Researcher: The target is the acyl-coenzyme A thioesterase THEM4 from Bryobacterales, possibly just one domain of it. The site combines strands and loops, with nonpolar side chains lying among charged ones. How can a helical minibinder cover the first kind without leaving the second short of partners?

The target sequence: MSASVGVELAGKQLHARPHSRCFVCGQDNPAGLKIAFRRMEGDGVAAAWTPETPWEGFRGIVHGGLVSTVLDEAMSKAVAASGNEALTAELRVRFRLPVRSKETFAIRGWIVRRNKRLIETEAVLTDLRGIEHSHAWGRFLSLLKAK

The starting binder, 75 residues long: NYLKKLFDLVEADEENRKLFEEFFKIQRKRLAKKYGLIFNEKQLIAEMIASGREKPFYEAFAKFVEEQRKARKKQ

Backbone model:
């Protein structure tokens, strides 16, 4: 007997492109993280991530560069979901708490503002108690074609 | 903070922990059928946090607890 009270997922899953070898979300990359992002209402994306041990820098702690890669991808997915083709121009990451392997984290990325070619973004990585472990700020430049 | 309310409710006693396990199993089956996705407990909680759905998630579990306790007392 199913309960009458149901939980809903946000939006719809953002599919990796067919046969993608993207390190973060690509299903065809055997060394990849295979993080599945979901598009939220508005210009945000969400995912859950449980990092494995091969991504460690120190004693059970995920390498900060890998955390940065994941947050950049979240922001890039948010930009892409808004219909913009753009590349990362700047990335700043604040590491507040270690990201430990085999622990599960929430990832959210979203657009803060747009100014024609410049797209400003943020992303956060949060533990299951709601504490922010890392925060990223991105600046993306649209690949708009000149006339 | 609804995430704190959730964990306070889950950890209030052993019965609530067991009810959360039951609630999760129901949601896992439902979400697998509806979305084709299989989550463990931690992944579901992380999805709710990532999408800002802590409030409806807590409310759904709190209602489930209330309903289960009523049903067991009337039997």
């Amino acid at each position: 007997m199913s309960a009458s009270v149901g939980v809903e997922l946000a939006g719809k899953q953002l599919h990796a492109r067919p046969h993608s070898r993207c390190f973060v979300c690509g299903q065809d990359n055997p060394a990849g993280l295979k993080i599945a992002f979901r598009r939220m209402e508005g210009d945000g994306v969400a995912a859950a991530w449980t990092p494995e041990t091969p991504w460690e820098g120190f004693r059970g702690i995920v390498h900060g560069g890998l955390v940065s890669t994941v947050l950049d991808e979240a922001m890039s997915k948010a930009v892409a979901a808004s219909g913009n083709e753009a590349l990362t121009a700047e990335l700043r990451v604040r590491f507040r708490l270690p990201v430990r392997s085999k622990e599960t984290f929430a990832i959210r990325g979203w657009i803060v503002r747009r100014n024609k070619r410049l797209i400003e973004t943020e992303a956060v990585l949060t533990d299951l108690r709601g504490i922010e472990h890392s925060h990223a700020w991105g600046r993306f430049l649209s690949l708009l074609k000149a006339k | 903070n609804y995430l704190k309310k959730l964990f306070d409710l889950v950890e209030a006693d052993e019965e609530n922990r067991k009810l959360f396990e039951e609630f999760f199993k129901i949601q896992r089956k439902r979400l697998a059928k509806k979305y084709g996705l299989i989550f463990n407990e931690k992944q579901l909680i992380a999805e709710m946090i990532a999408s800002g759905r802590e409030k409806p998630f807590y409310e759904a579990f709190a209602k489930f607890v209330e309903e289960q306790r009523k049903a067991r007392k009337k039997q």

Modeller: All structures here, and all verdicts on whether binding rises, falls or holds, are computed rather than measured. Binder helix 1 meets target Arg129, helices 2 and 4 hold the target's loop around Val7, and helix 3 lies across its strands. Each variant is compared with the template, the best design so far.

Researcher: Binder Ser51, on helix 3, rests against target Met40. What does Ser51Glu do?

Modeller: It is predicted to be harmless but no better, so it is not kept. Glutamate trades Met40 for target Leu9 and Ala10 and hydrogen-bonds to the Ala10 backbone, perhaps an even exchange.

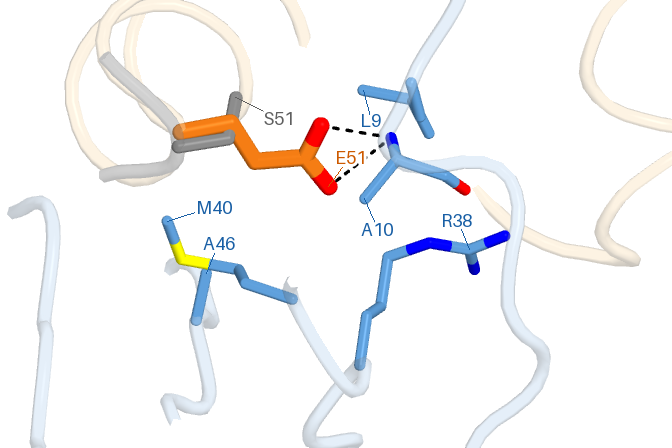
Ser51Glu near target Leu9, Ala10 and Met40, with the old side chain gray, the new one orange and target residues blue. Here and below, any dashes link polar atoms that lie close in one sampled model; the text counts only contacts that most of the models share.

Researcher: And Gln43Glu? That binder glutamine only grazes target Ala48 and Thr104.

Modeller: Predicted binding is about level, and the template stays. Glutamate is similarly peripheral, which may explain the indifference, though binder Glu11 loses its salt bridge to target Arg129.

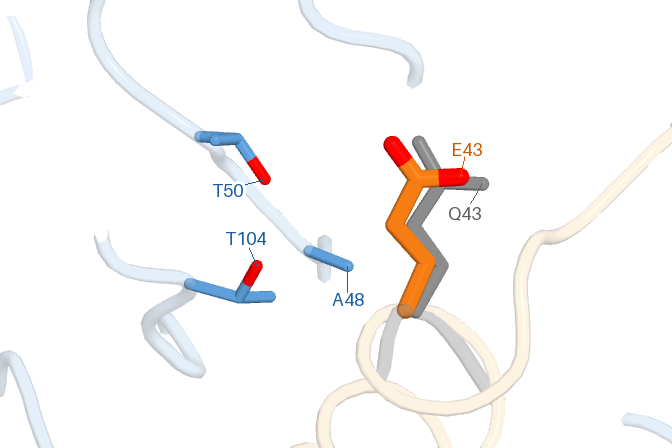
Gln43Glu beside target Ala48, Thr50 and Thr104.

Researcher: On helix 1, binder Leu3 leans on target Arg129. How does Leu3Trp fare?

Modeller: This swap is predicted to be very harmful. Tryptophan hardly reaches Arg129, and binder Phe7 and Glu11 lose hold of it too. The bulky ring probably disturbs how the helix sits.

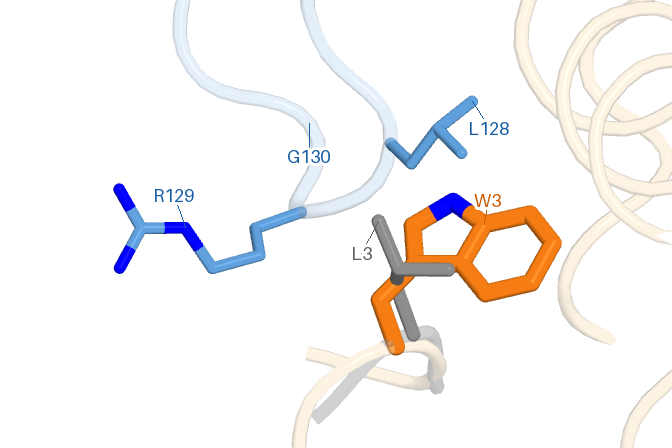
Leu3Trp with target Leu128, Arg129 and Gly130.

Researcher: Consider Arg30Ile, Ile45Met and Ala46Lys together. Binder Arg30 touches target Gly6, bonds to the Val7 backbone and pairs with Glu8. Binder Ile45 meets target Leu128, and binder Ala46 meets target Ala48 and Ala106.

Modeller: The set is predicted to be severely harmful, and no reliable bound arrangement emerges. Losing arginine's polar bonds or forcing lysine into an alanine's space could each be responsible.

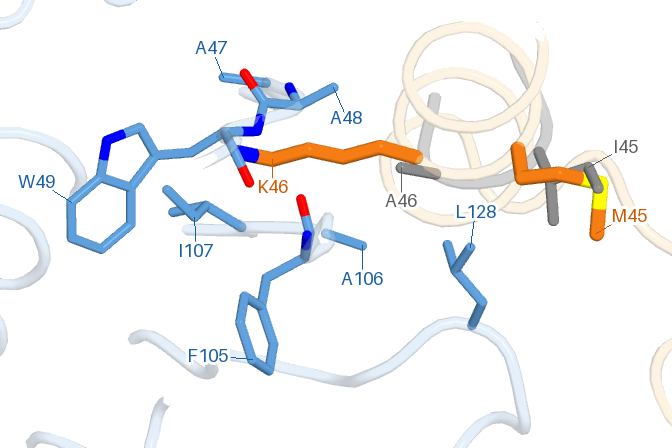
Ala46Lys and Ile45Met, overlaid on the earlier design's pose, near target Ala48, Ala106 and Leu128.

Researcher: What about Ile45Val alone, at that contact with target Leu128?

Modeller: It is predicted to be harmless, without displacing the template. Valine still reaches Leu128, so isoleucine's extra carbon seems dispensable.

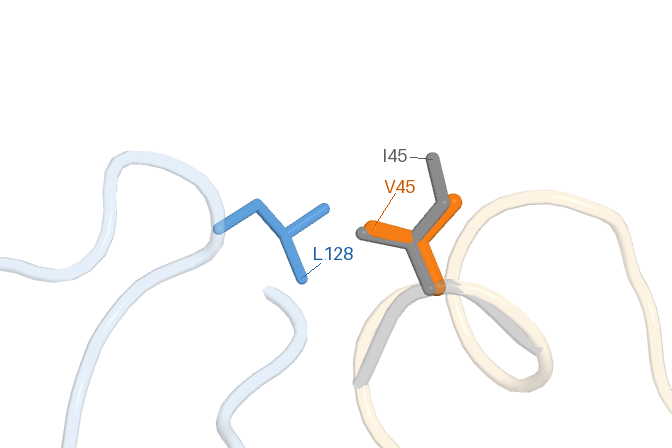
Ile45Val next to target Leu128.

Researcher: Binder Ala50 sits on target Ala46 and Ala106. What happens with Ala50Ser?

Modeller: The swap is predicted to be harmful. Serine keeps the same neighbours, but its hydroxyl likely gives up water without finding a partner between those methyl groups.

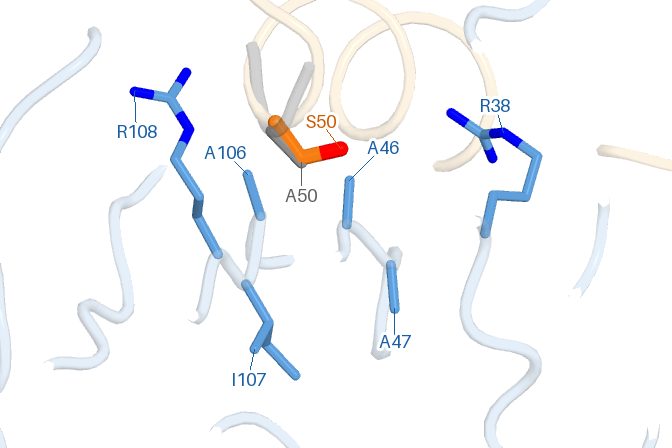
Ala50Ser facing target Ala46, Ala106 and Arg108.

Researcher: Binder Glu47 lies against target Ala48 and hydrogen-bonds to its backbone. How about Glu47Ile?

Modeller: That is predicted to be helpful, and the variant becomes the template. Isoleucine settles against target Arg38, Ala46 and Ala47. Covering this surface with a nonpolar group, with no charge to bury, apparently outweighs the lost hydrogen bond.

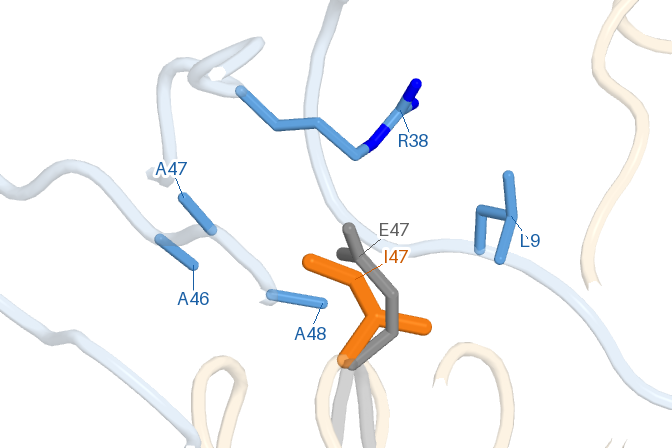
Glu47Ile among target Arg38, Ala46, Ala47 and Ala48.

Researcher: Take Leu37Met, Gln43Glu and Ser51Glu together. Binder Leu37, in a loop, brushes target Leu9, Gln13 and Arg38. Binder Gln43 skims target Ala48 and Thr104, and Ser51 touches target Met40.

Modeller: The combination is predicted to be helpful, and all three swaps enter the template. Binder Met37 and Glu43 remain marginal. Binder Glu51 lies against target Leu9, Ala10 and Met40, bonds to the Ala10 and Gly11 backbone, and forms a salt bridge with Arg38. The backbone of binder Ala50 also gains a bond to target Arg108. This network is a plausible cause, but Ser51Glu alone made no difference on the earlier template, so no single swap can claim the gain.

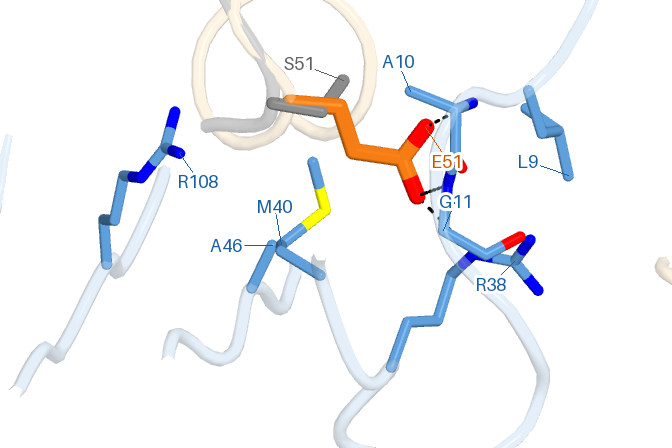
Ser51Glu with target Leu9, Ala10, Gly11, Arg38 and Met40.

Researcher: Binder Glu43 makes only glancing contact with target Ala48 and Thr104. What of Glu43Leu?

Modeller: It is predicted to be harmful. Leucine packs against both, but binder Leu31 and Phe39 let go of target Leu9. A closer fit here may come at the expense of the grip elsewhere.

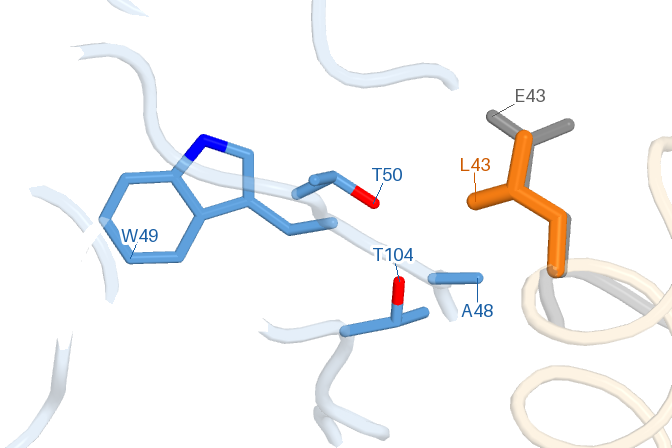
Glu43Leu beside target Ala48 and Thr104.

Researcher: Suppose we combine Leu31Met, Glu43Gln and Glu51Asp. Binder Leu31 touches target Leu9, Glu43 is at the edge by target Ala48, and Glu51 links target Arg38 with the Ala10 and Gly11 backbone.

Modeller: Together they are predicted to be strongly harmful. Binder Met31 reaches target Val7 and Leu9, and Gln43 stays marginal. Asp51 keeps the salt bridge but loses target Gly11 and Leu9, while binder Phe23 and Phe39 leave the same target loop. Aspartate may be too short, though the methionine could also be to blame.

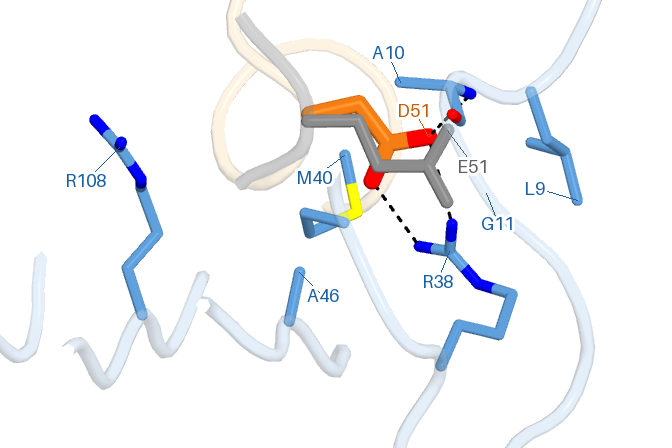
Glu51Asp near target Ala10, Gly11, Arg38 and Met40.

Researcher: And Glu51Arg alone, replacing that partner of target Arg38 and the loop backbone?

Modeller: The reversal is predicted to be very harmful. Arginine retains only target Met40, the binder shifts, and its Phe23 and Gln27 lose interactions with target Val7. A positive charge near target Arg38 probably repels it, and cannot accept the backbone's hydrogen bonds.

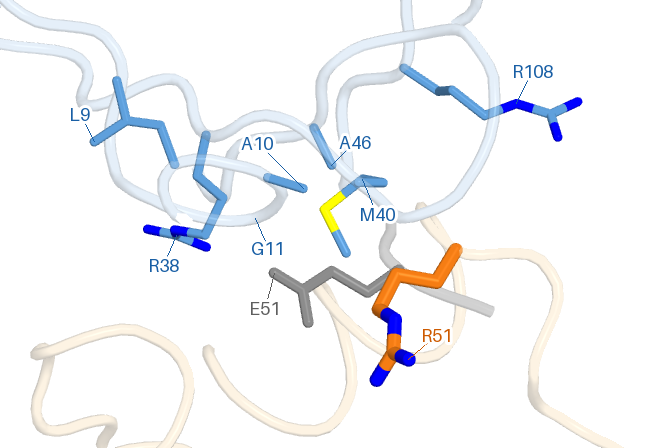
Glu51Arg with target Ala10, Arg38, Met40 and Arg108.

Researcher: What comes of Lys34Ile, Glu51Leu and Ala60Leu? Binder Lys34 pairs with target Glu8, Glu51 pairs with target Arg38, and Ala60 touches target Val5.

Modeller: The trio is predicted to be highly harmful. Binder Ile34 and Leu60 find no lasting contact, Leu51 meets only target Ala46, and binder Arg30 also releases target Glu8. Stripping charged partners from the target is a likely cost, though the swaps cannot be separated.

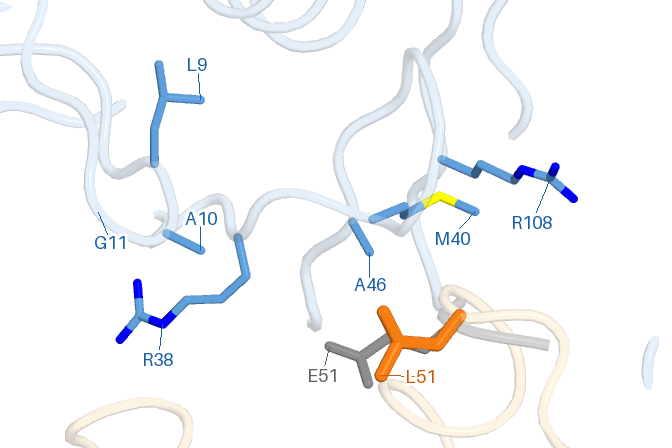
Glu51Leu near target Ala10, Arg38 and Ala46.

Researcher: Now Lys34Arg, Met48Leu and Ile49Val. Besides binder Lys34's bridge to target Glu8, binder Met48 contacts target Val7, and binder Ile49 spans target Ala106 and Leu128.

Modeller: Large harm is predicted. Binder Arg34 preserves the bridge, but Leu48 loses target Val7 and Val49 loses target Leu128. Even conservative swaps may leave gaps where reach matters, although none is isolated here.

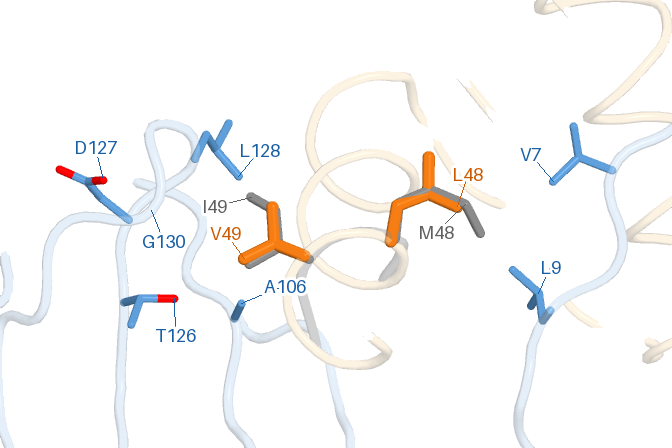
Ile49Val and Met48Leu with target Val7, Leu9, Ala106 and Leu128.

Researcher: Back at binder Ile45, against target Leu128, what does Ile45Leu do?

Modeller: It is predicted to be harmless, with no gain, so isoleucine stays. Leucine keeps the contact, as valine did, suggesting that the exact branching matters little.

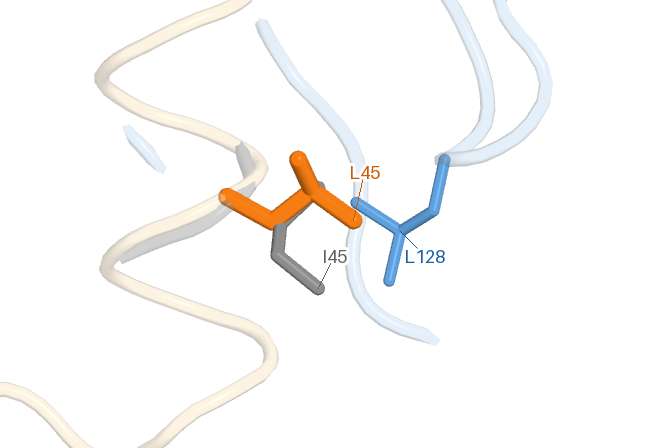
Ile45Leu against target Leu128.

Researcher: Binder Phe39, in the loop before helix 3, touches target Leu9. And Phe39Ile?

Modeller: Predicted binding scarcely changes, and the template stands. Isoleucine has no stable target contact, but binder Met37 moves onto target Leu9 and Arg38, perhaps compensating. Binder Ile47 also loses its packing, so the contacts do not fully explain the tie.

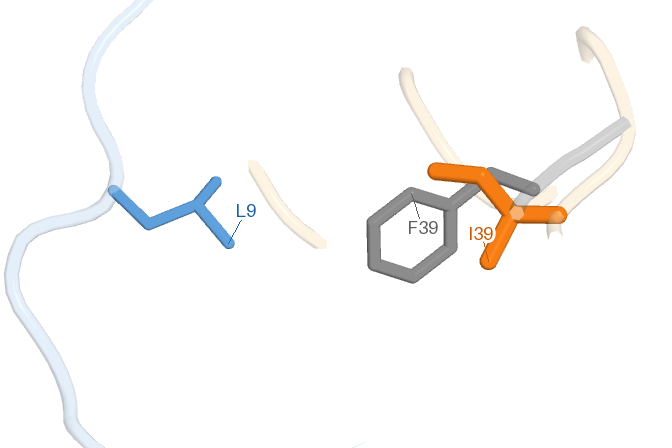
Phe39Ile near target Leu9.

Researcher: How do Glu11Tyr, Lys42Trp and Ile45Trp fare together? Binder Glu11 pairs with target Arg129, Lys42 lies on target Thr104 and Leu128, and Ile45 shares that leucine.

Modeller: They are predicted to be severely harmful, leaving no trustworthy model of the complex. The tryptophans may crowd target Leu128, and tyrosine gives up the charge pairing, but individual blame is uncertain.

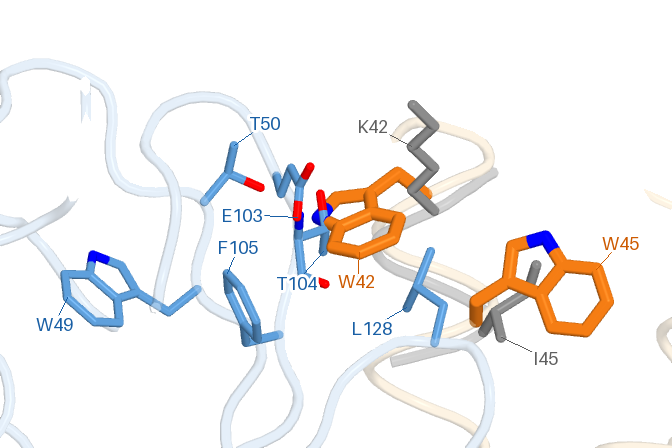
Lys42Trp and Ile45Trp, overlaid on the earlier design's pose, near target Thr104 and Leu128.

Researcher: Binder Phe7 rests on target Arg129. What about Phe7Trp?

Modeller: This is predicted to be helpful and joins the template. Tryptophan keeps the arginine contact and adds a hydrogen bond to the backbone of target Leu128. Its ring NH, which phenylalanine lacks, probably accounts for the gain.

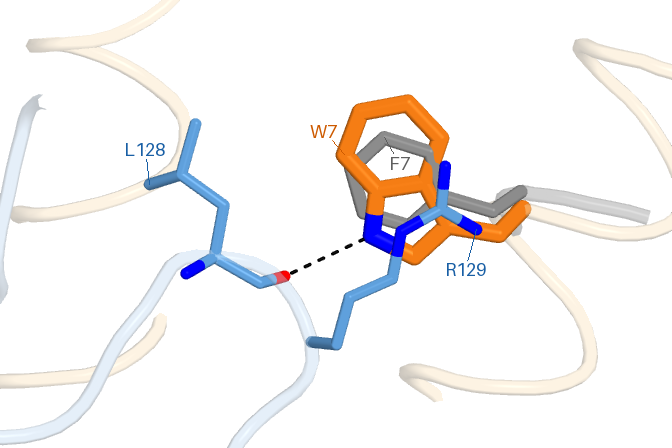
Phe7Trp with target Leu128 and Arg129.

Researcher: Binder Ala46 nestles against target Ala48 and Ala106. What does Ala46Phe give?

Modeller: It is predicted to be very harmful, with no dependable binding pose. The helix likely lies too close to the strands to admit a ring, which also fits the earlier variant with lysine here.

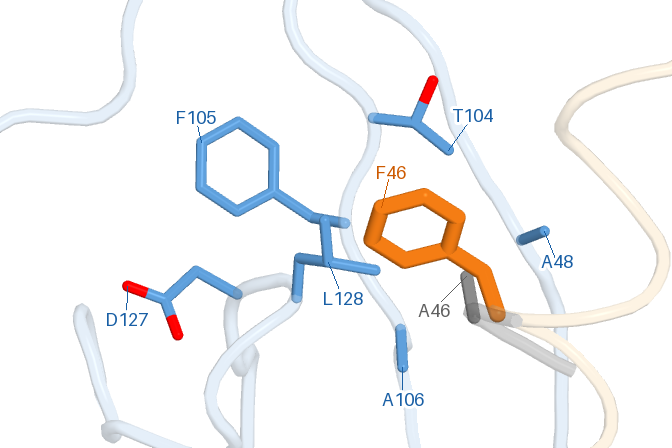
Ala46Phe near target Ala48, Ala106 and Leu128.

Researcher: Which design comes out best overall?

Modeller: The template carrying Phe7Trp, Leu37Met, Gln43Glu, Glu47Ile and Ser51Glu. It is predicted to bind far better than the start, and its interface is modelled with confidence.

Its sequence: NYLKKLWDLVEADEENRKLFEEFFKIQRKRLAKKYGMIFNEKELIAIMIAEGREKPFYEAFAKFVEEQRKARKKQ

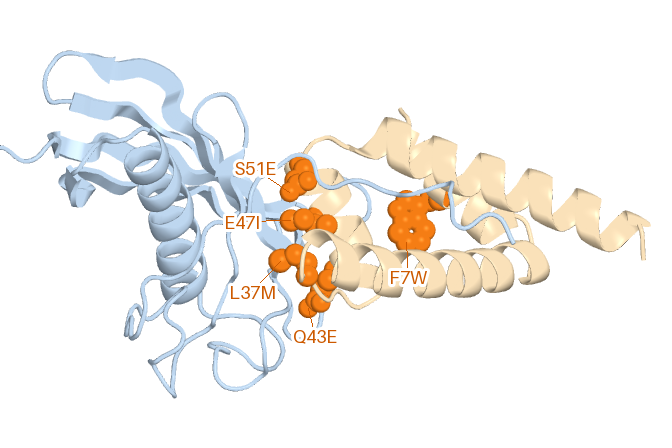
The whole final complex, with the target pale blue, the binder pale orange and side chains that differ from the start as orange spheres.

Researcher: So what does this target want from a binder?

Modeller: Along the target's strands, the predictions favor small, nonpolar alanines at binder positions 46 and 50, and isoleucine at 47. Binder position 45 accepts isoleucine, valine or leucine. Binder Met48 and Ile49 seem worth keeping for their reach, though they were only changed in a group.

At target Arg38 and the nearby loop backbone, the predictions favor glutamate at binder position 51 in the final setting. Target Glu8 is met by binder Arg30, Lys34 and Tyr35, while binder Phe23, Gln27 and Leu31 hold target Val7 and Leu9. Around target Arg129, the favored binder arrangement is Leu3, Trp7 and Glu11.

The predictions argue against bulk at binder positions 3 and 46, a hydroxyl at 50, leucine at 43 and a positive charge at 51. Large rings suit this site selectively: the one that helps has both room to fit and a partner for its NH.